Side-chain replacements in a minibinder against a Deefgea cupin

The target, a cupin domain-containing protein from Deefgea (possibly a single domain of it): MNAIRVLGQITIPESLKRNLGEIRQTRSSAFAAKGVIEVHYYPQGNPNLPTGDAWQLDAEKTAFGIALLNRLGLAPEYMHDANLMGYAQLDPHTDIGFLVQDEPVAFLHVVLQGEGVLRMTGASNPLEQATAVSEGMVFILNPEIEHAFGDCSDILFSISMVVPRAKMAGLTLV

The starting binder, 64 residues long: SKKEYIYPGPGFIIIITLDRNDKGTIVEIKIDIIIGNKITTIIKNVNTDDDDKTELKKILKALL

The two are predicted to dock like this:
């Protein structure tokens, strides 16, 4: 099974980028300290953790994500768990969302702005160990394989969606 | 040796670092919780031979 698949490249409307700077600014201290930021698509949060203004993507990004899911033959409901992610640097790590989910997942990404390198550091296939990513790229990764984001421009913004891992091999962007 | 795990949840990011000694025992757990622009860090000294998945489940169950 592939650690990563690049599905294609699409045009990102400039209107989707208008608020990205503001989103980064509201998280500037955490971003400076940790090299990552997150805005959740859906406003529901964990009642045991504080909530904030990070609960919701705007309607335009939501519609864009749903349209992308449709082109991939995926249910629009996967937008329900979507996040807007911003990366400068993430050291090698394994994502553990699978510990709270009933089935294995994959992370589907579309890059809204910026560029960087995704390194699937846990992949046995050397061709999967470094993938340059940039605006408009659509890719899907197995987050249980150790991976890192690096060599980013000022910030790499992407919409990240959680999809069943079993669908990863068959996805095509039409 | 240290291994890093991330859960990007709804409105938060949890980063968990498990530090194992040369015998394979987990001796330190670091938990960073990022909510908006705030970071909370919890460091626990421990002594367990559980595998990573078992410890991560315990941690997430306690936090979530």
């Amino acid at each position: 099974m592939n650690a990563i698949r690049v599905l294609g490249q699409i045009t990102i409307p400039e209107s989707l980028k208008r608020n990205l700077g503001e989103i980064r600014q509201t998280r500037s201290s955490a971003f400076a300290a940790k090299g990552v930021i997150e805005v959740h698509y859906y406003p529901q949060g964990n009642p045991n953790l504080p909530t904030g203004d990070a609960w919701q993507l705007d309607a335009e990004k939501t519609a864009f994500g749903i349209a992308l899911l449709n082109r991939l033959g995926l249910a629009p409901e996967y937008m329900h768990d979507a996040n807007l992610m911003g990366y400068a640097q993430l050291d090698p790590h394994t994502d553990i969302g699978f510990l709270v989910q009933d089935e294995p997942v994959a992370f589907l990404h579309v890059v809204l702005q910026g560029e960087g390198v995704l390194r699937m550091t846990g992949a046995s296939n050397p061709l999967e160990q470094a993938t340059a990513v940039s605006e408009g790229m659509v890719f899907i990764l197995n987050p249980e394989i150790e991976h890192a984001f690096g060599d980013c421009s000022d910030i790499l913004f992407s919409i990240s969606m959680v999809v069943p891992r079993a669908k990863m091999a068959g996805l095509t962007l039409v | 040796s240290k291994k890093e795990y991330i859960y990007p949840g709804p409105g938060f990011i949890i980063i968990i670092t498990l530090d194992r000694n040369d015998k394979g025992t987990i001796v330190e757990i670091k938990i960073d919780i990022i909510i908006g622009n705030k970071i909370t860090t919890i460091i626990k000294n421990v002594n367990t031979d559980d595998d990573d998945k078992t410890e991560l489940k315990k941690i997430l169950k306690a936090l979530l």

The site on the target includes a helical stretch from T26 to K34, strand residues V36, E38, H40, M85 and F107, and a segment from L90 to V100 that passes from loop to strand to helix. All structures and binding effects here are computed, not measured. Each step makes replacements in the binder and compares the result with the parent sequence, the best design up to that point.

1. Binder D32, in strand 3, lies against target K34 and forms a salt bridge with it. Does D32N cost anything in binding? Prediction: yes, binding weakens. N32 has no lasting contact with the target. Asparagine is nearly the same size as aspartate, so the missing charge is the likely cause. The parent sequence stays.

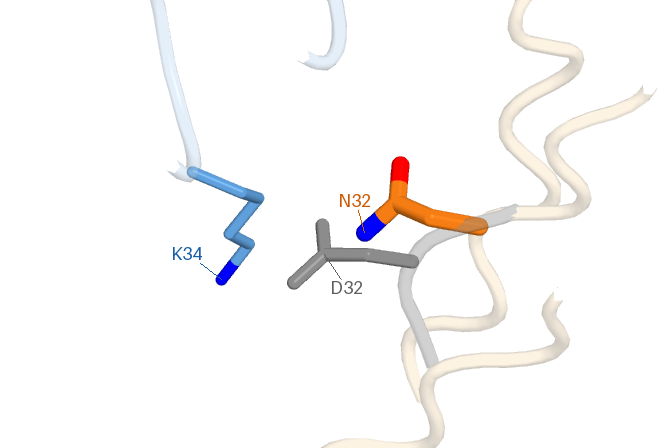
D32N beside target K34, with the old side chain in gray, the new one in orange and target residues in blue. In every panel, a dashed line is a polar contact in that particular model; the text counts only contacts that most of the models share.

2. Binder P8 grazes target E38, N83, M85, D95 and F107, while binder F12 rests on L49 and makes a backbone hydrogen bond to E38. Is P8A/F12Q expected to increase affinity? Prediction: no, it stays about the same. A8 meets target F107 and makes a backbone hydrogen bond to D95, and Q12 keeps the contacts of F12. Binder E4 and Y5 lose touch with target T94, which may offset the gains. Neither replacement is kept.

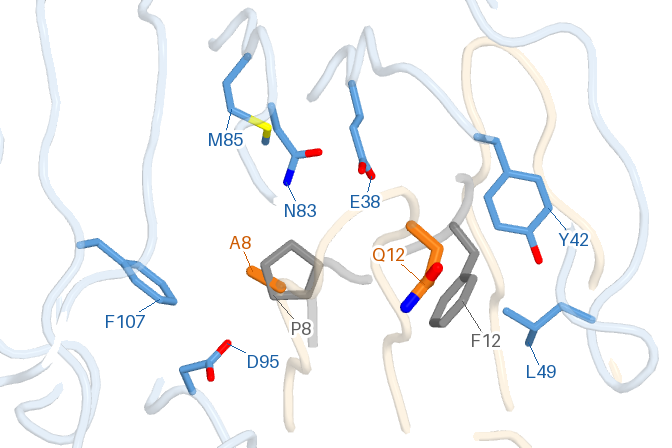
P8A/F12Q with target E38, L49, M85, D95 and F107.

3. Binder I16, in strand 2, only brushes target I96. State whether I16L is favourable or unfavourable for binding. Prediction: neither; it looks neutral. L16 brushes I96 just as lightly, and a similar hydrophobic side chain seems to serve equally well. The parent sequence is unchanged.

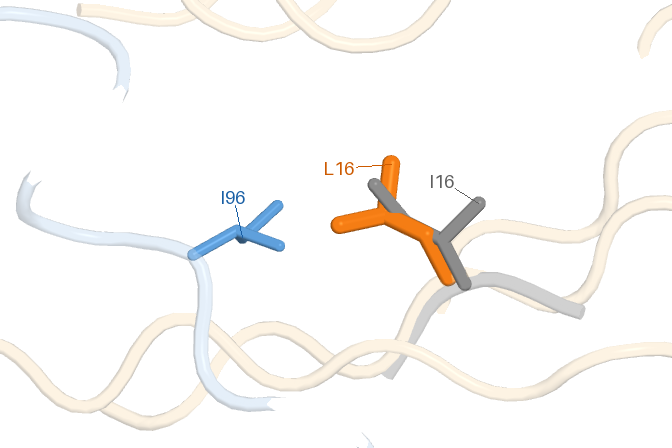
I16L near target I96.

4. Binder G11 grazes target E38 and H40, and binder L18 makes no regular contact. Binder N37, in a loop, touches target T26, R27 and S29 and hydrogen-bonds to the backbone of S28, S29 and A30. Is G11I/L18P/N37D a good or bad idea for binding? Prediction: bad; binding drops sharply, and no reliable complex emerges. Proline could disrupt strand 2 and isoleucine could strain a glycine loop, but this step cannot separate the causes. The variant is dropped.

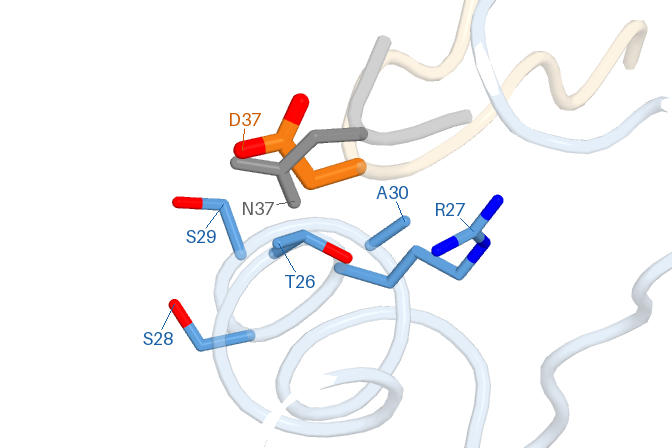
N37D, overlaid on the parent pose, with target T26 through A30.

5. Binder E4, in strand 1, touches target H93, pairs its backbone with T94 and sits near the like charge of D91. Does binding survive E4I intact? Prediction: no, it weakens greatly, with no trustworthy pose. Removing the repulsion is evidently not enough. A branched hydrophobic residue may suit this polar spot poorly, though the contacts do not explain so large a loss. E4 remains.

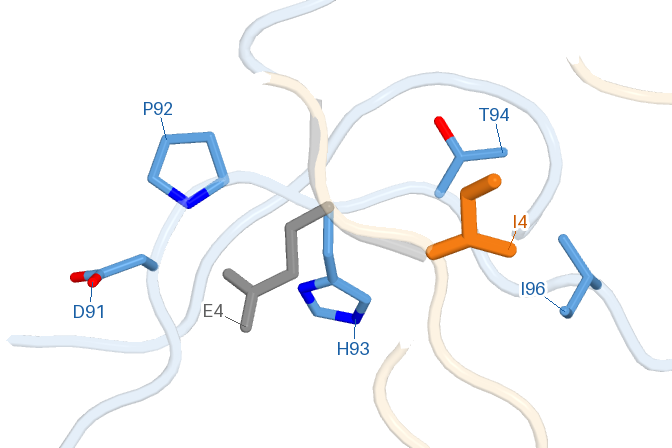
E4I, overlaid on the parent pose, with target D91, H93 and T94.

6. Beyond E4 and its contacts at target H93 and T94, binder I6 lies on L90 and H93 and pairs its backbone with T94 and I96. Binder Y7 covers target I96, G97 and V100. Consider E4N/I6S/Y7D: does it raise, lower or preserve binding? Prediction: it lowers it greatly, leaving the binder's placement uncertain. Small polar residues probably strip strand 1 of its hydrophobic packing and its tendency to form a strand. None is carried forward.

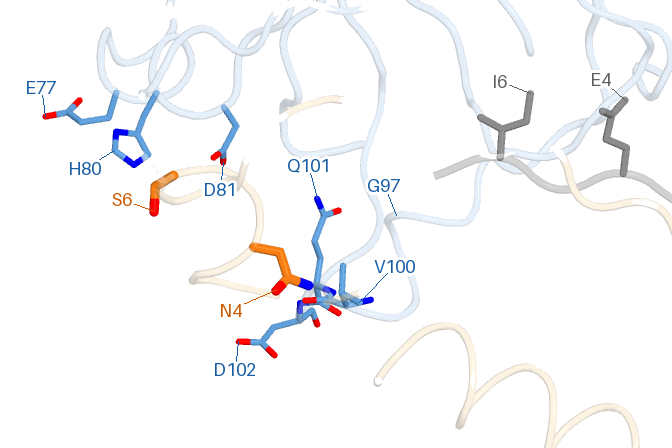
E4N and I6S, overlaid on the parent pose, with target E77, H80, D81 and V100.

7. Binder G36 lightly touches target R27 and A30, and N37 hydrogen-bonds to the target backbone at S28 through A30. Is there a binding cost to G36F/N37Y? Prediction: yes, a large one, and no dependable pose is found. Aromatic rings may crowd this turn and displace the small polar group that meets the helix. The parent sequence stands.

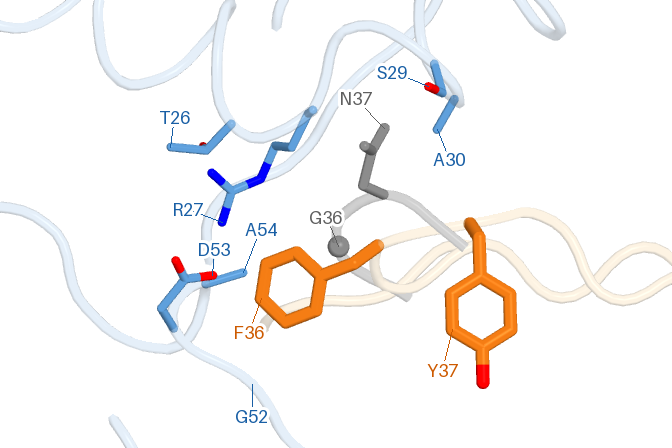
G36F/N37Y, overlaid on the parent pose, with target T26, R27, S29 and A30.

8. Binder N37 sits against target T26, R27 and S29, bonded to the backbone where that helix begins. Is N37D alone expected to increase affinity? Prediction: yes, an increase is expected. D37 keeps backbone hydrogen bonds to target S29 and A30 and adds one to the S29 side chain, while binder G11 gains a backbone bond to target E38. The start of a helix has free NH groups and a partial positive charge, which probably suit a carboxylate. The loss in step 4 therefore points to G11I, L18P or the combination. D37 joins the parent sequence.

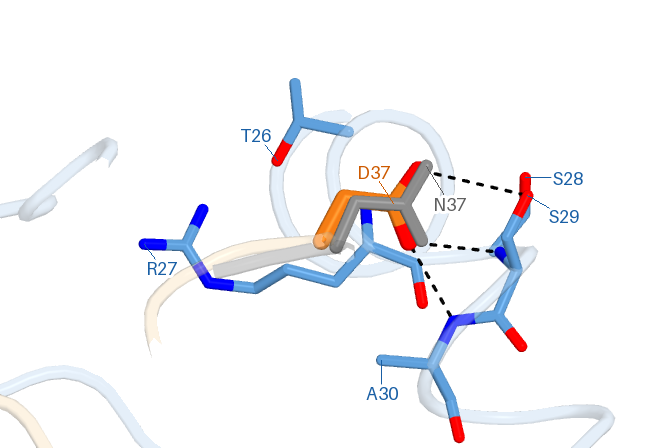
N37D with target T26 through A30.

9. Binder E4 still touches target H93 and T94, close to the acidic D91. State whether E4K is favourable or unfavourable for binding. Prediction: favourable. K4 reaches target D91 and forms a salt bridge while keeping the H93 contact and the backbone pairing with T94. Turning repulsion into attraction is the likely benefit, and isoleucine could offer no such attraction. K4 is carried forward.

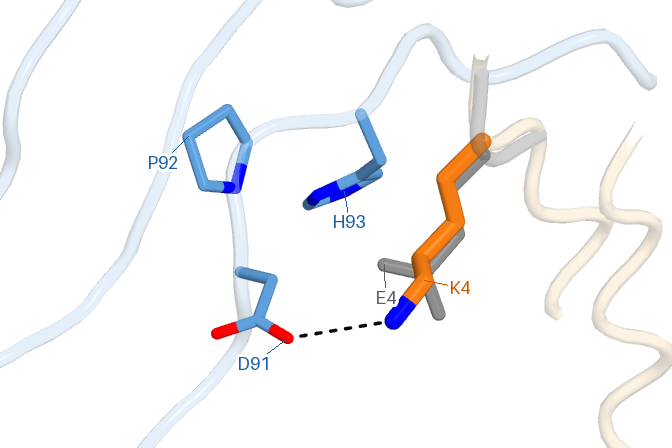
E4K with target D91, P92 and H93.

10. Binder P10 rests on target H40, binder K30 lies near the like charge of target K34, and binder A62 has no regular contact. Is P10R/K30E/A62L a good or bad idea? Prediction: good; affinity rises. R10 keeps H40 and forms a salt bridge with target D81, E30 forms one with target K34, and L62 stays clear. The pose shifts, moving the backbone pairing of binder K4 from T94 to H93 and bringing binder K3 to target E146. Better charge matching is plausible, but no single replacement can take the credit. All three are kept.

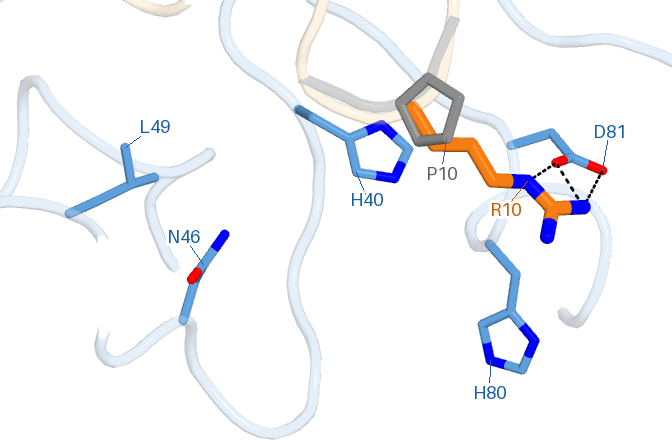
P10R with target H40, H80 and D81.

11. Binder R10 lies on target H40 and pairs with the charge of D81. Does binding survive R10K intact? Prediction: no, it weakens. K10 makes the same contacts, although the pose shifts, binder K4 returns to target T94 and binder K3 loses E146. The contacts at position 10 do not explain the loss; arginine's broader, flat charged group may simply fit better. R10 stays.

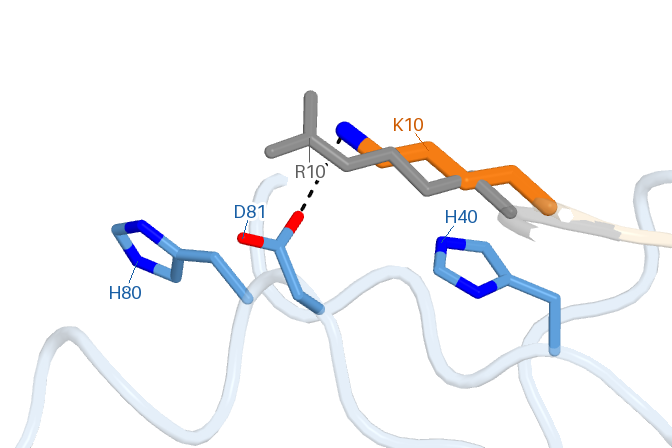
R10K with target H40, H80 and D81.

12. Binder P8 now touches target M85 and I96, and binder K38 makes no lasting contact. Consider P8F/K38D: does it raise, lower or preserve binding? Prediction: it raises it. F8 lies against target M85 and F107, while D38 has no steady partner. The pose shifts, with binder K4 again pairing with target T94 and binder K3 leaving E146. A ring filling a hydrophobic recess is the likelier explanation, though K38D is not tested separately. Both enter the parent sequence.

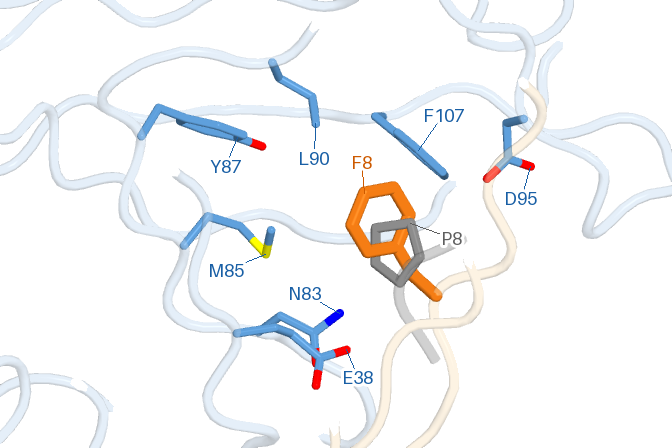
P8F with target E38, M85, L90, D95 and F107.

13. Binder G11 makes a backbone hydrogen bond to target E38, D37 caps the target helix at S28 through A30, and L64 grazes target V100. Does G11I/D37Q/L64F cost anything in binding? Prediction: yes, a great deal. I11 and F64 hold no steady contact, and Q37 only skims the helix. In the shifted pose, binder F8 leaves target F107 and binder I13 leaves V36. Losing hydrogen bonds in both loops probably loosens the wider interface. The variant is set aside.

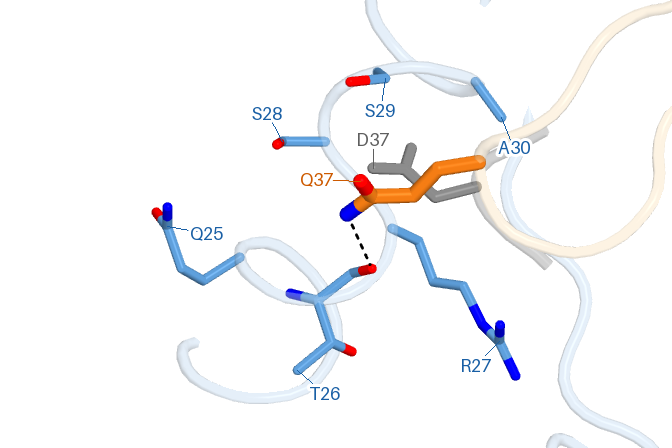
D37Q with target Q25 through A30.

14. Binder K4 forms a salt bridge with target D91. Binder R10 touches H40, makes a backbone hydrogen bond to Y42 and pairs with D81, and binder K53 rests on target L99. Is K4E/R10P/K53F expected to increase affinity? Prediction: no, a decrease is expected. E4 again faces the like charge of D91, and P10 retains only H40. F53 touches target F98 as well as L99, but any benefit seems outweighed by the lost salt bridges. The parent sequence holds.

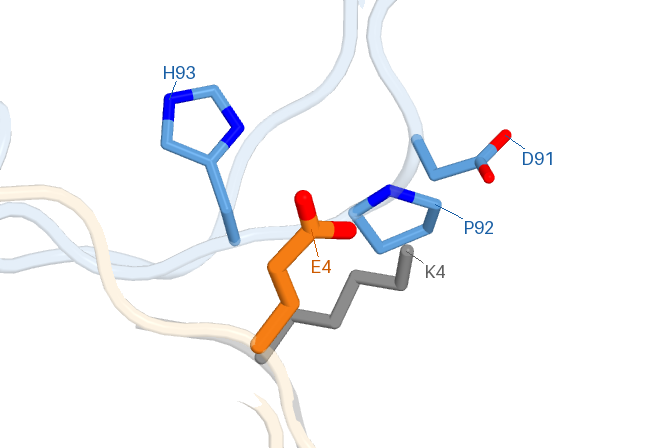
K4E with target D91, P92 and H93.

15. Binder F8 sits against target M85 and F107, and binder I39 against target A30 and K34. State whether F8R/I39T is favourable or unfavourable for binding. Prediction: unfavourable. R8 keeps both neighbours and adds a hydrogen bond to target S160, while T39 loses A30 and binder R10 loses its bond to target Y42. Placing a charge among hydrophobic residues and shrinking position 39 could each contribute. Neither is kept.

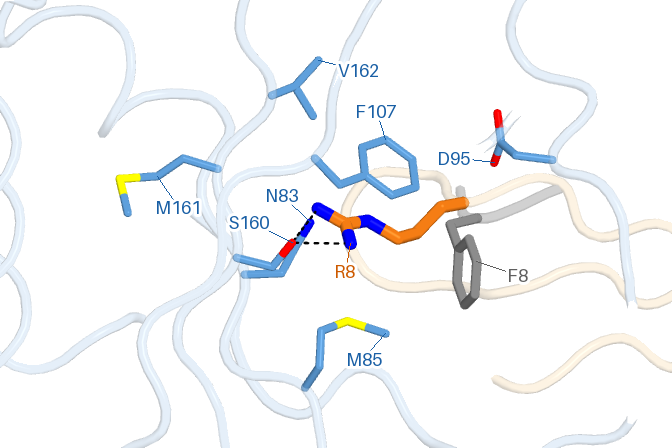
F8R with target M85, D95, F107 and S160.

16. With binder F8 on target M85 and F107, and I39 on A30 and K34, binder L60 covers target I96 and L99. Is F8Y/I39W/L60W a good or bad idea for binding? Prediction: bad; binding falls steeply. Y8 trades F107 for E38 and a hydrogen bond to H93, W39 loses A30, and W60 trades I96 for V100. The pose shifts, and binder I6 leaves target L90 while I13 leaves V36. Together the larger side chains probably pry the surfaces apart. The variant is dropped.

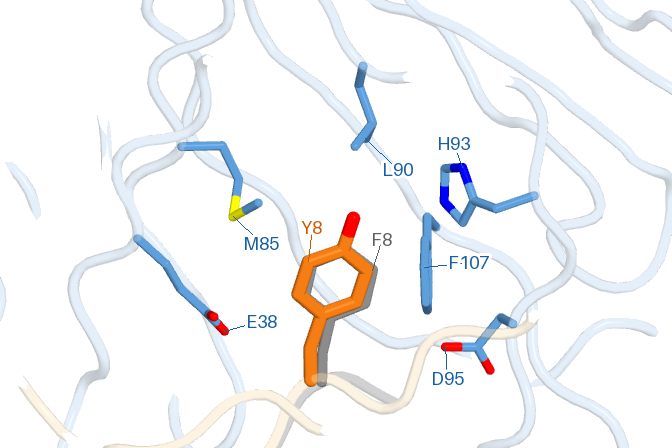
F8Y with target E38, M85, H93 and F107.

17. Binder I16 has only a glancing contact with target I96. Does binding survive I16E intact? Prediction: no, it weakens greatly, and no reliable pose remains. So slight a contact does not explain this. Since leucine is tolerated here, the position may need a hydrophobic residue to support the binder's own fold. I16 stays.

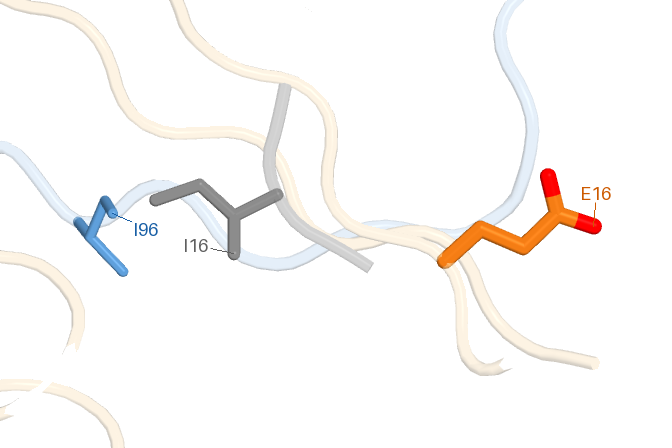
I16E, overlaid on the parent pose, near target I96.

18. Binder D37 touches target T26, R27 and S29 and hydrogen-bonds to the S29 side chain and the backbone of S28 through A30. Consider D37Q alone: does it raise, lower or preserve binding? Prediction: it lowers it. Q37 touches T26 and R27 but loses the hydrogen bonds. Glutamine is uncharged and probably too long to cap the helix as aspartate or asparagine can. The loss is milder than in step 13, implicating G11I or L64F there as well. D37 is retained.

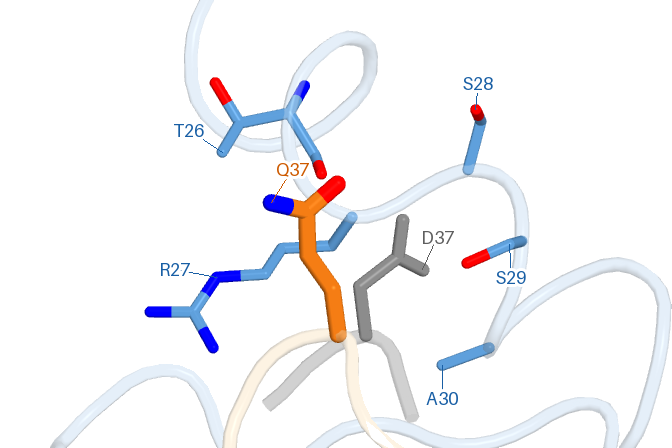
D37Q with target T26 through A30.

19. Binder Y5 lies on target T94 and I96, I6 touches L90 and H93 while pairing with the target backbone, and I16 brushes I96. Is there a binding cost to Y5I/I6T/I16S? Prediction: yes, a large one, with no dependable placement of the binder. Polar residues at 6 and 16 echo steps 6 and 17 and may undermine both packing and fold, though the three effects cannot be separated. The parent sequence stays.

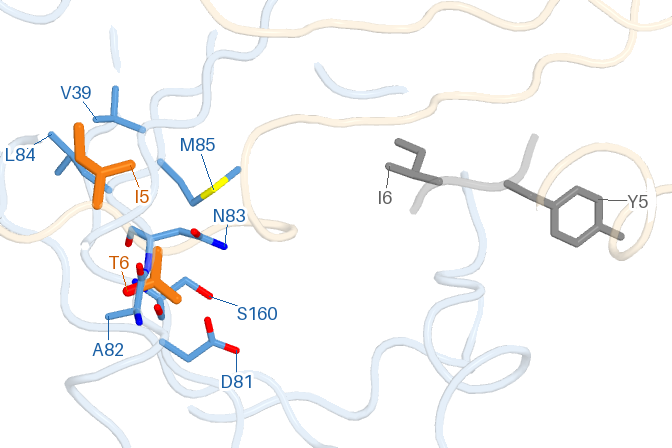
Y5I and I6T, overlaid on the parent pose, with target V39, D81, N83, M85 and S160.

The best design overall comes from step 12 and carries E4K/P8F/P10R/K30E/N37D/K38D/A62L. Its modelled interface is confident, and it is predicted to bind far better than the starting binder.

Its sequence: SKKKYIYFGRGFIIIITLDRNDKGTIVEIEIDIIIGDDITTIIKNVNTDDDDKTELKKILKLLL

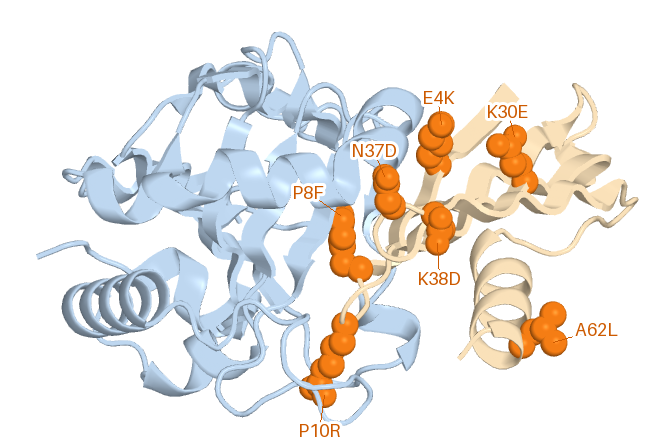
The final complex, with the target in pale blue, the binder in pale orange and side chains that differ from the start as orange spheres.

The predictions favour a binder whose first strand pairs with the target backbone at T94 and I96. Hydrophobic side chains surround that pairing: binder Y5, I6 and Y7 cover target L90, I96 and V100, phenylalanine at 8 meets M85 and F107, and binder L56 and L60 rest on the I96 and L99 patch. Binder I13 and I39 extend the packing to target V36 and A30.

Around these, the models favour matched charges, each supported by a single replacement: lysine at binder position 4 for target D91, arginine rather than lysine at 10 for D81, aspartate at 32 for K34, and aspartate at 37 to cap the helix at S28 through A30. The case for binder E30, D38 and L62 is weaker, since they arrive with other replacements and make no steady target contact in the final model.

The predictions argue against glutamate or isoleucine at binder position 4, glutamine at 37 and a negative charge at 16. On evidence from combined replacements only, they also disfavour polar residues at 6 and 7, arginine or tyrosine at 8, bulk in place of G11 or G36, and tryptophan at 39 and 60.